# Designing a minibinder for an acidic strand of a CPXCG protein

A tryptophan set among aspartates and glutamates marked the binding site, offering a broad aromatic ring in the middle of a negatively charged β-strand. It belonged to the target, a CPXCG motif-containing cysteine-rich protein from Enterobacteriaceae.

Target sequence: MSMVLYMCSSCKKEHKINLSDFDVWEETENCSSGLKREIWMKFEDECECGHDVEIMLNQTEYPIGVLNDIEVHSASNAGNIRVSSAA

Starting 90-residue minibinder: NLNLLKKLLKKKIVKRFIRDAKRLQKAAKKLPGTSLSVTQVGNIVAVRYVDSNGFTLAWVMDVKKRSPGRVRRHFRRILARIRERMALLQ

Predicted starting complex, target first:
């Protein structure tokens, strides 16, 4: 199970969440070198401090069979975001 | 009790989503090579979109594990993304 670490920008507390807690959807598109698959992962929660946290991650598989690293696409009130692969 | 109210609110939110998705499904039938399916089995809601440019979107959610607000926001995001793709075809 992959884990995501982040720090709330408001209260500076570090959090650890499962990637399974993200809302996930995928999109595919024909590109010049083949089919591209994108996996979008969104997390939303209210921090203990009362401020909302949002994290959007993206992972691309292009061409099919070549899965790239998960990247942080955008974030609100969340910093030091790290994605760890648990075996 | 709050759990019952949240469950009832989520049922209303899902019903509205299904209605809105079916409207888009009807609009997609007017576009060549474009289709949208929406299904619900218990607490699982799923959407699949395909268009003539070869773009697809696949989404599944277990609404039981989510707050009403989170469900509403994600539903809006998915429909907005599909509307955006359909607008490119017109």
């Amino acid at each position: 199970m992959s884990m995501v670490l982040y720090m709330c920008s408001s209260c500076k507390k570090e959090h650890k969440i499962n990637l399974s807690d993200f809302d996930v959807w995928e999109e595919t598109e024909n590109c010049s070198s083949g089919l591209k698959r994108e996996i979008w992962m969104k997390f939303e929660d209210e921090c203990e401090c009362g401020h909302d946290v949002e994290i959007m991650l993206n992972q691309t598989e292009y061409p099919i069979g070549v899965l790239n690293d998960i990247e942080v696409h955008s974030a609100s009130n969340a910093g030091n975001i790290r994605v760890s692969s648990a075996a | 009790n709050l759990n019952l109210l949240k469950k009832l609110l989520k049922k209303k939110i899902v019903k509205r989503f299904i209605r809105d998705a079916k409207r888009l499904q009807k609009a997609a039938k007017k576009l060549p090579g474009t289709s949208l399916s929406v299904t619900q089995v218990g607490n699982i809601v799923a959407v699949r979109y395909v268009d003539s440019n070869g773009f697809t979107l696949a989404w599944v959610m277990d609404v039981k594990k989510r707050s009403p607000g989170r469900v509403r926001r994600h539903f809006r995001r998915i429909l907005a993304r599909i509307r955006e793709r359909m607008a490119l075809l017109q």

Every structure here was computed rather than measured, and each effect on binding reflects how a structure prediction model judged the interface.

At the start, the binder's strand 3 paired with the target strand through backbone hydrogen bonds to Glu26 and Thr28. Side chains from strand 3 and helix 2 surrounded the target's tryptophan, Trp25, while arginines reached the nearby carboxylates. Each design was made by editing the template, meaning the best binder so far.

## 1. T56N+R77I+R85N

Thr56, on the binder's strand 3, hydrogen-bonded to target Thr28. On helix 2, Arg77 lay against target Trp25 and Lys42 and formed a salt bridge with Glu44, while Arg85 grazed target Glu29.

The calculation strongly disfavored the design and gave it no reliable placement. Isoleucine cannot form a salt bridge, which suggests one cause, but the three edits were not separated.

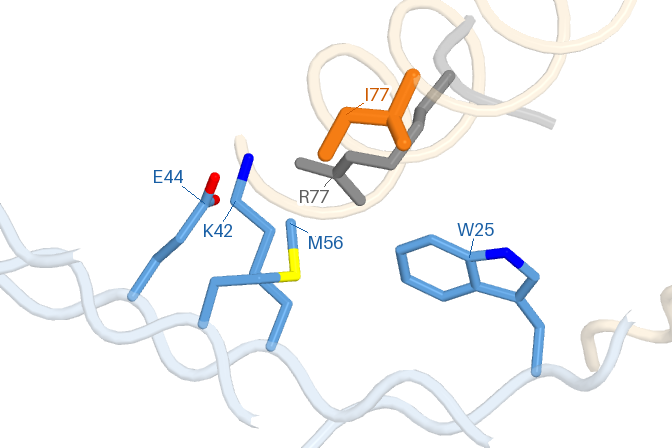
R77I is shown with the old side chain in gray, the new one in orange, and target Trp25, Lys42, Glu44 and Met56 in blue. Each close-up shows one of several predicted models, with close polar atoms joined by dashes; the text goes by what most predictions agree on, which may be fewer bonds.

## 2. H74V+R85Y

Both edits fell on helix 2, where His74 rested against target Asp23 and Trp25 and Arg85 only just reached target Glu29.

Predicted binding was much weaker, and the arrangement of the complex became uncertain. Valine is short and β-branched, so it may have suited the helix poorly, although the tyrosine could also have contributed.

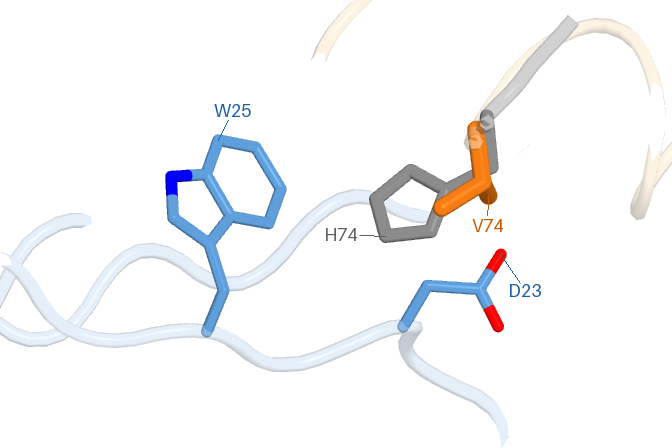
H74V is shown beside target Asp23 and Trp25.

## 3. N53M+L57M+R73K

The binder's loop residue Asn53 brushed target Asn30, and Leu57 on strand 3 packed against target Trp25 and Glu27. Arg73 on helix 2 leaned on target Glu44 and formed a salt bridge with it.

Predicted binding was reduced. Both methionines kept their predecessors' contacts, but Lys73 hardly reached Glu44. The lost salt bridge was a plausible cause, since lysine keeps arginine's charge without its reach or its broad hydrogen-bonding group.

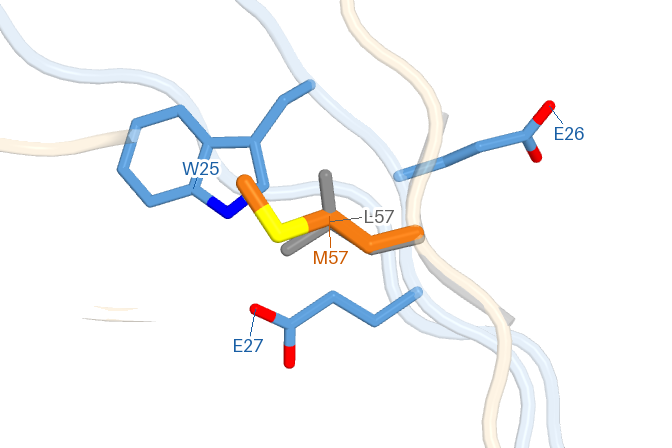
L57M is shown with target Trp25, Glu26 and Glu27.

## 4. V47L+R70E

Val47, on strand 2, had no lasting contact with the target. Arg70, on helix 2, hydrogen-bonded to the backbone of target Asp21 and formed a salt bridge with Asp23.

The calculation favored this design, and it became the template. Neither new side chain engaged the target steadily, but other contacts shifted. Binder Trp59 gained a hydrogen bond and Arg77 a salt bridge to target Asp23, while binder Arg66 traded its Asp23 salt bridge for a hydrogen bond to the Asp21 backbone. Binder Arg73 and His74 lost their packing against target Glu44 and Trp25, respectively.

These mixed changes did not clearly explain the gain, and neither edit could be credited alone.

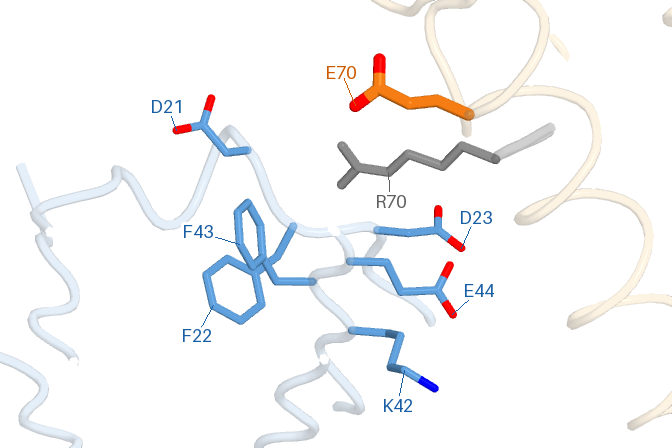
R70E is shown with nearby target residues, including Asp21, Asp23 and Glu44.

## 5. A58H+W59M+R76K

On strand 3, Ala58 shared a backbone hydrogen bond with target Glu26. Trp59 packed against target Asp23 and Trp25 and hydrogen-bonded to the former. Arg76, on helix 2, had no steady partner on the target.

Predicted binding improved, and all three edits joined V47L+R70E in the template. His58 kept the backbone bond, and Met59 still lay against Trp25. Binder Arg66 gained a hydrogen bond to the target's Ser20 backbone, packing against Asp21 and a salt bridge with Asp23, while binder Arg77 lost its bridge to Asp23. A slimmer side chain at 59 may have let the Arg66 loop settle closer, though that edit was never tested alone.

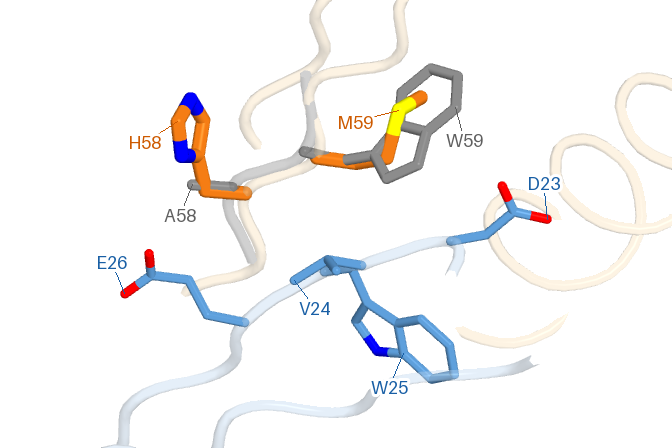
W59M+A58H is shown along target Asp23, Val24, Trp25 and Glu26.

## 6. M61A+R73T+R77K

Met61, on strand 3, lightly touched target Asp23. Binder Arg73 and Arg77 both formed salt bridges with target Glu44, and Arg77 also lay against target Trp25 and Lys42.

This combination was strongly disfavored by the calculation. Ala61 made no steady contact, Thr73 only skimmed Lys42 and Glu44, and Lys77 kept just the Trp25 packing. Losing both bridges to Glu44 probably mattered, even though position 77 stayed positive.

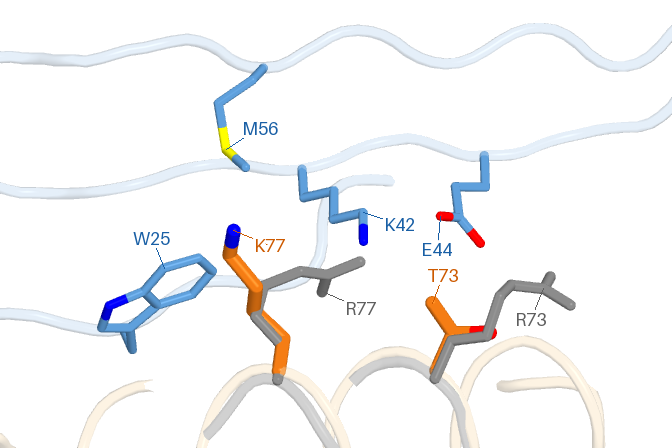
R77K+R73T is shown with target Trp25, Lys42, Glu44 and Met56.

## 7. L57R+R77N

Binder Leu57 and Arg77 met target Trp25 from the strand and the helix. The leucine also touched target Glu27, and the arginine target Lys42 and Glu44.

Predicted binding was greatly reduced, leaving no trustworthy model of the contacts. A charge in place of leucine and a short amide in place of arginine may have left the tryptophan poorly covered, and asparagine could not replace the salt bridge.

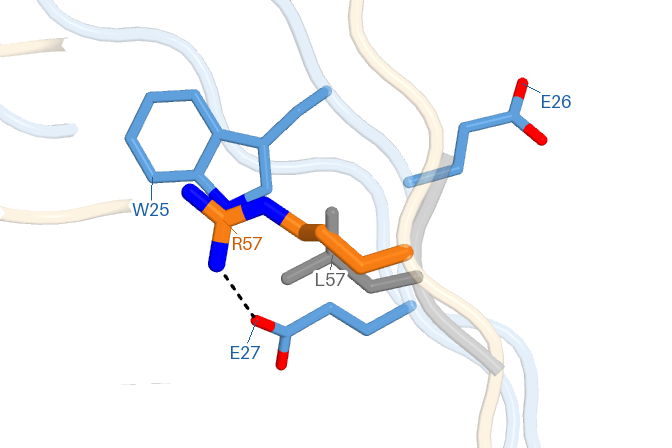
L57R is shown next to target Trp25, Glu26 and Glu27.

## 8. L57E+H58F

These neighbors on strand 3 had different roles. Leu57 packed against target Trp25 and Glu27, whereas His58 bonded to target Glu26 through its backbone.

The calculation heavily disfavored the pair and could not place the binder with confidence. Glu57 would have put a negative charge beside Glu27 while removing hydrophobic packing, a likely penalty, though an effect of Phe58 could not be excluded.

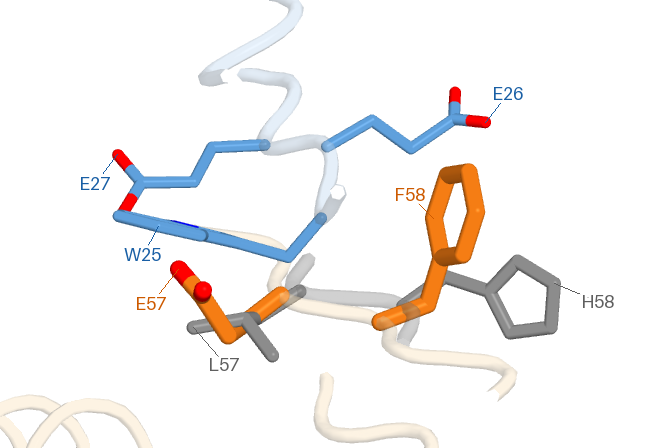
H58F+L57E is laid onto the template's pose beside target Trp25, Glu26 and Glu27.

## 9. R81Y

Arg81, on helix 2, formed a salt bridge with target Glu27.

With this single edit, predicted binding was far weaker and no dependable pose emerged. Tyrosine is large and can hydrogen-bond, but it is neutral, so the position probably needed a positive charge facing Glu27.

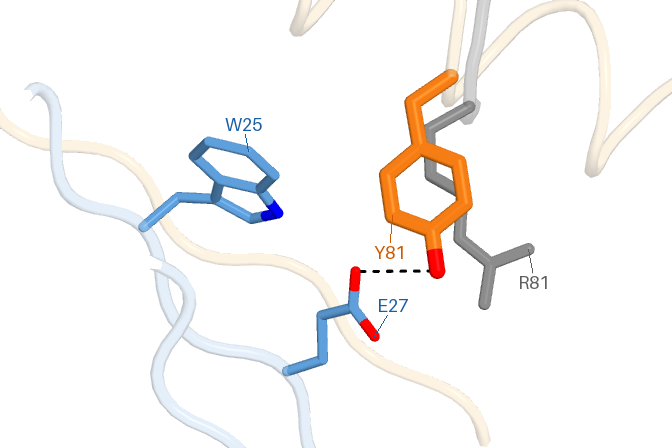
R81Y is shown with target Trp25 and Glu27.

## 10. H74Y+R77M+I78F

Along helix 2, His74 touched target Asp23, Arg77 met target Trp25, Lys42 and Glu44, and Ile78 sat against Trp25.

Predicted binding was sharply reduced, and the new contacts could not be read reliably. Two larger rings may have crowded the interface, while methionine offered a long side chain without the charge that had paired with Glu44.

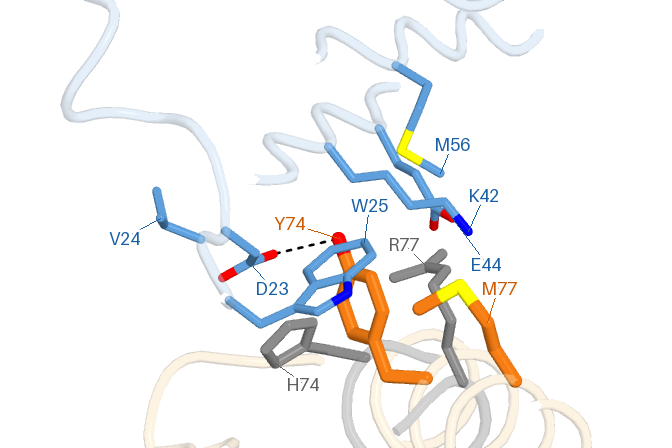
H74Y+R77M is shown among target residues including Asp23, Trp25, Lys42 and Glu44.

## 11. T56V

Binder Thr56 held target Thr28 through both a backbone hydrogen bond and a side-chain one.

The edit was disfavored by the calculation. Val56 preserved only the backbone bond. Because valine has nearly threonine's shape, with a methyl replacing the hydroxyl, the comparison pointed to a useful role for that hydroxyl.

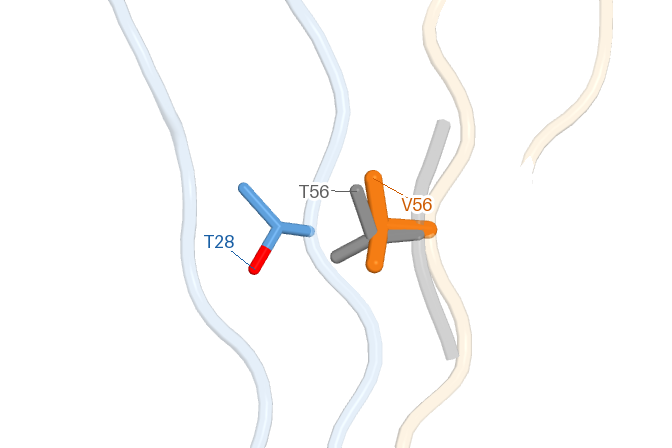
T56V is shown opposite target Thr28.

## 12. R66E+R73K

From its loop, binder Arg66 hydrogen-bonded to the target backbone at Ser20 and Phe22, packed against Asp21 and formed a salt bridge with Asp23. Binder Arg73 paired with target Glu44.

Predicted binding became much weaker, with no convincing bound arrangement. Glutamate cannot donate those hydrogen bonds and would probably repel the aspartates. R73K, which lost its salt bridge in design 3, may have added to the cost.

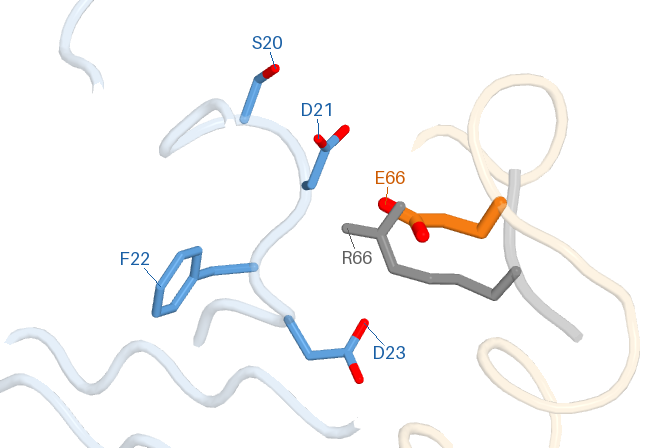
R66E is shown with target Ser20, Asp21, Phe22 and Asp23.

## 13. F55R+E70Y

Phe55, on strand 3, lay against target Glu27. Glu70, on helix 2, made only glancing contact with target Asp23 and Glu44.

The design was strongly disfavored by the calculation, and its pose was uncertain. Arginine might have complemented Glu27, so charge alone offered no explanation. Loss of the phenylalanine's flat packing surface or a poor fit of Tyr70 could have been responsible.

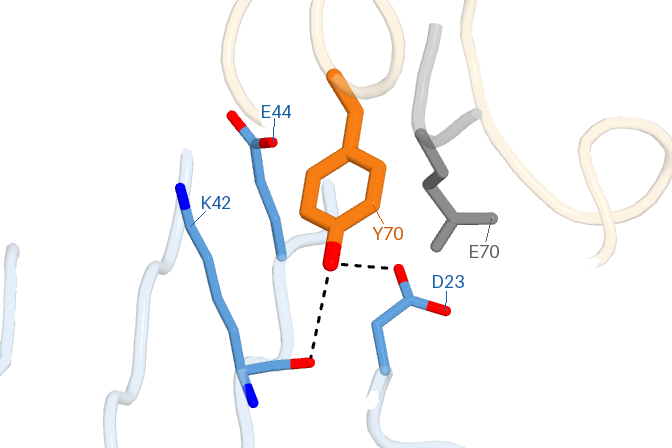
E70Y is shown near target Asp23, Lys42 and Glu44.

## 14. I78M+R81D

Roughly a turn apart on helix 2, Ile78 packed against target Trp25 and Arg81 paired with target Glu27.

A large reduction in predicted binding followed, and the binder had no well-defined placement. Aspartate probably turned an attraction to Glu27 into repulsion, consistent with the need for positive charge suggested by design 9. The methionine's share remained unknown.

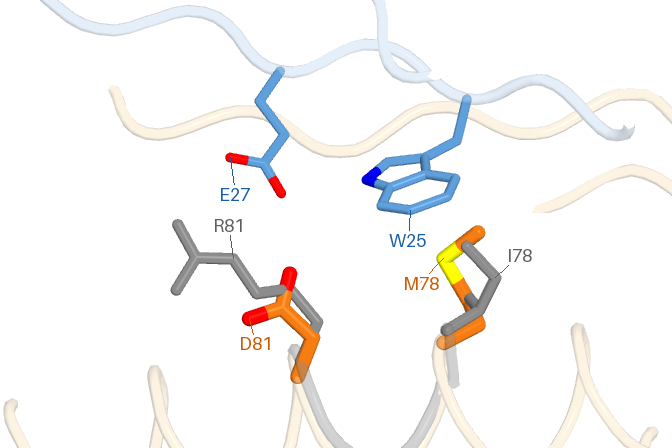
R81D+I78M is laid onto the template's pose beside target Trp25 and Glu27.

## 15. V60F+R66N+I78M

Val60, on strand 3, grazed target Val24. Binder Arg66 engaged the target from Ser20 to Asp23, and binder Ile78 rested on target Trp25.

Predicted binding was far weaker. Phe60 still only grazed Val24, Met78 kept the Trp25 contact, and binder His74 regained one. Asn66, however, retained just a faint touch on Asp23, making the loss of the arginine's network the likeliest cause.

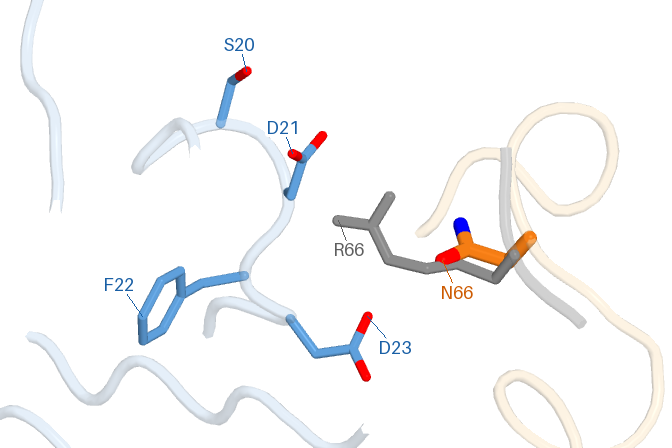
R66N is shown beside target Ser20, Asp21, Phe22 and Asp23.

## 16. E70R

Binder Glu70 sat at the fringe of target Asp23 and Glu44. This edit restored the starting residue.

Predicted binding was stronger, and the design became the template. Arg70 hydrogen-bonded to the target's Asp21 backbone, formed a salt bridge with Asp23 and packed against Glu44. A long, positive side chain appeared to suit this acidic patch. In hindsight, design 4 may have gained despite R70E, or the later edits may have changed what this position preferred. An edit carried forward in a group is worth testing alone.

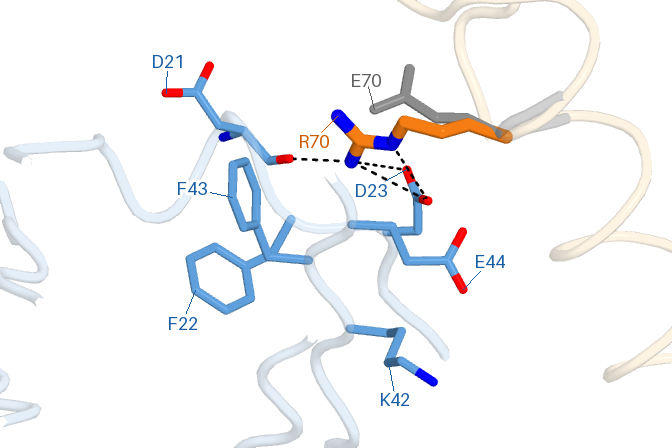
E70R is shown with surrounding target residues, including Asp21, Asp23 and Glu44.

## 17. R70D+R73I

Binder Arg70 now contacted target Asp21, Asp23 and Glu44, while Arg73, a helical turn away, formed a salt bridge with Glu44.

The calculation disfavored the design by a wide margin. Asp70 scarcely reached Asp23, Ile73 only brushed Glu44, and binder Met61 lost the packing against Asp23 that it had in the template. Removing two salt bridges while adding negative charge probably accounted for the decline.

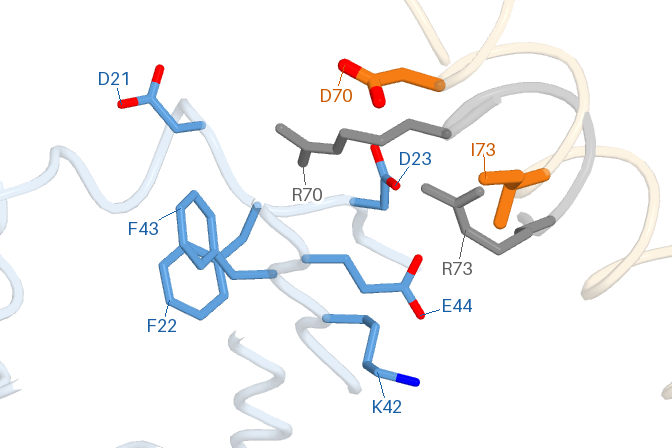
R70D+R73I is shown facing target residues including Asp21, Asp23 and Glu44.

## 18. F55H+L57Y+R70Y

Binder Phe55 and Leu57 both packed against target Glu27, with Leu57 also touching target Trp25. Binder Arg70 held the acidic patch around target Asp23.

Predicted binding was much reduced, and no pose could be trusted. Tyrosine could not have kept the salt bridge at 70, and the strand edits may have disturbed packing, but their separate effects were unresolved.

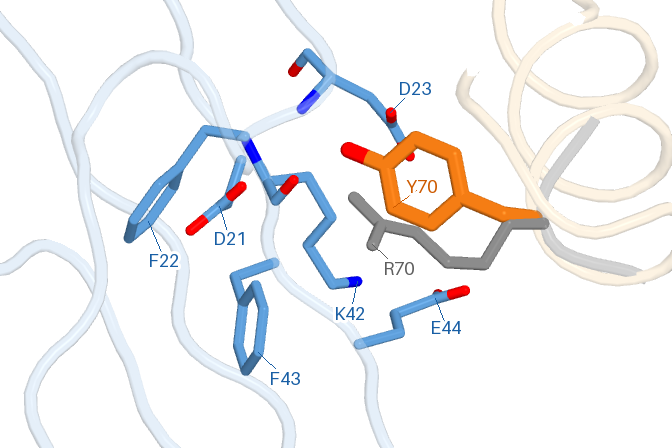
R70Y is laid onto the template's pose near target residues including Asp21, Asp23 and Glu44.

## The overall best design

Design 16 was the best, with a confidently modelled interface and far stronger predicted binding than the start. Because position 70 returned to arginine, its net edits were V47L+A58H+W59M+R76K.

Final sequence: NLNLLKKLLKKKIVKRFIRDAKRLQKAAKKLPGTSLSVTQVGNIVALRYVDSNGFTLHMVMDVKKRSPGRVRRHFKRILARIRERMALLQ

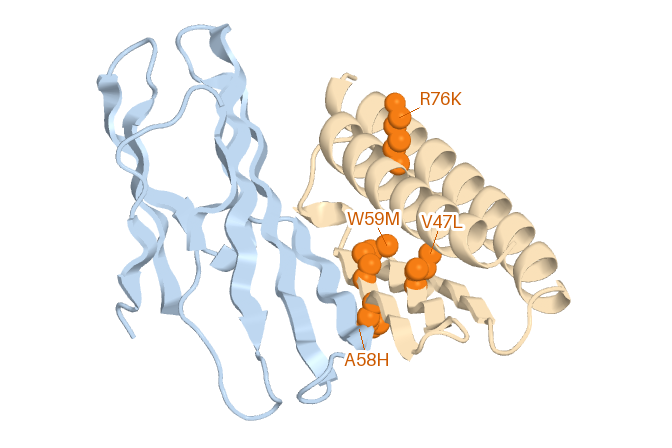
The final complex is shown with the target in pale blue, the binder in pale orange, and side chains that differ from the start as orange spheres.

## What this target wants from a binder

The predictions favored a binder strand paired through positions 56 and 58 with target Thr28 and Glu26, with threonine's hydroxyl at 56. They favored nonpolar packing from binder Leu57, Met59 and Ile78 around target Trp25. The best design also placed Phe55 against target Glu27, and Met61 and His74 against target Asp23.

Around that center, the calculation preferred binder arginines: 66 and 70 for target Asp23 and the nearby backbone, 73 and 77 for target Glu44, and 81 for target Glu27. Single edits supported Thr56, Arg70 and Arg81, while the other preferences were inferred from grouped edits.

The predictions generally argued against shortening, neutralizing or reversing the charge of these arginines, and even designs with lysine at 73 or 77 were disfavored. They also cautioned against charged residues at 57 and bulkier rings around the target's tryptophan.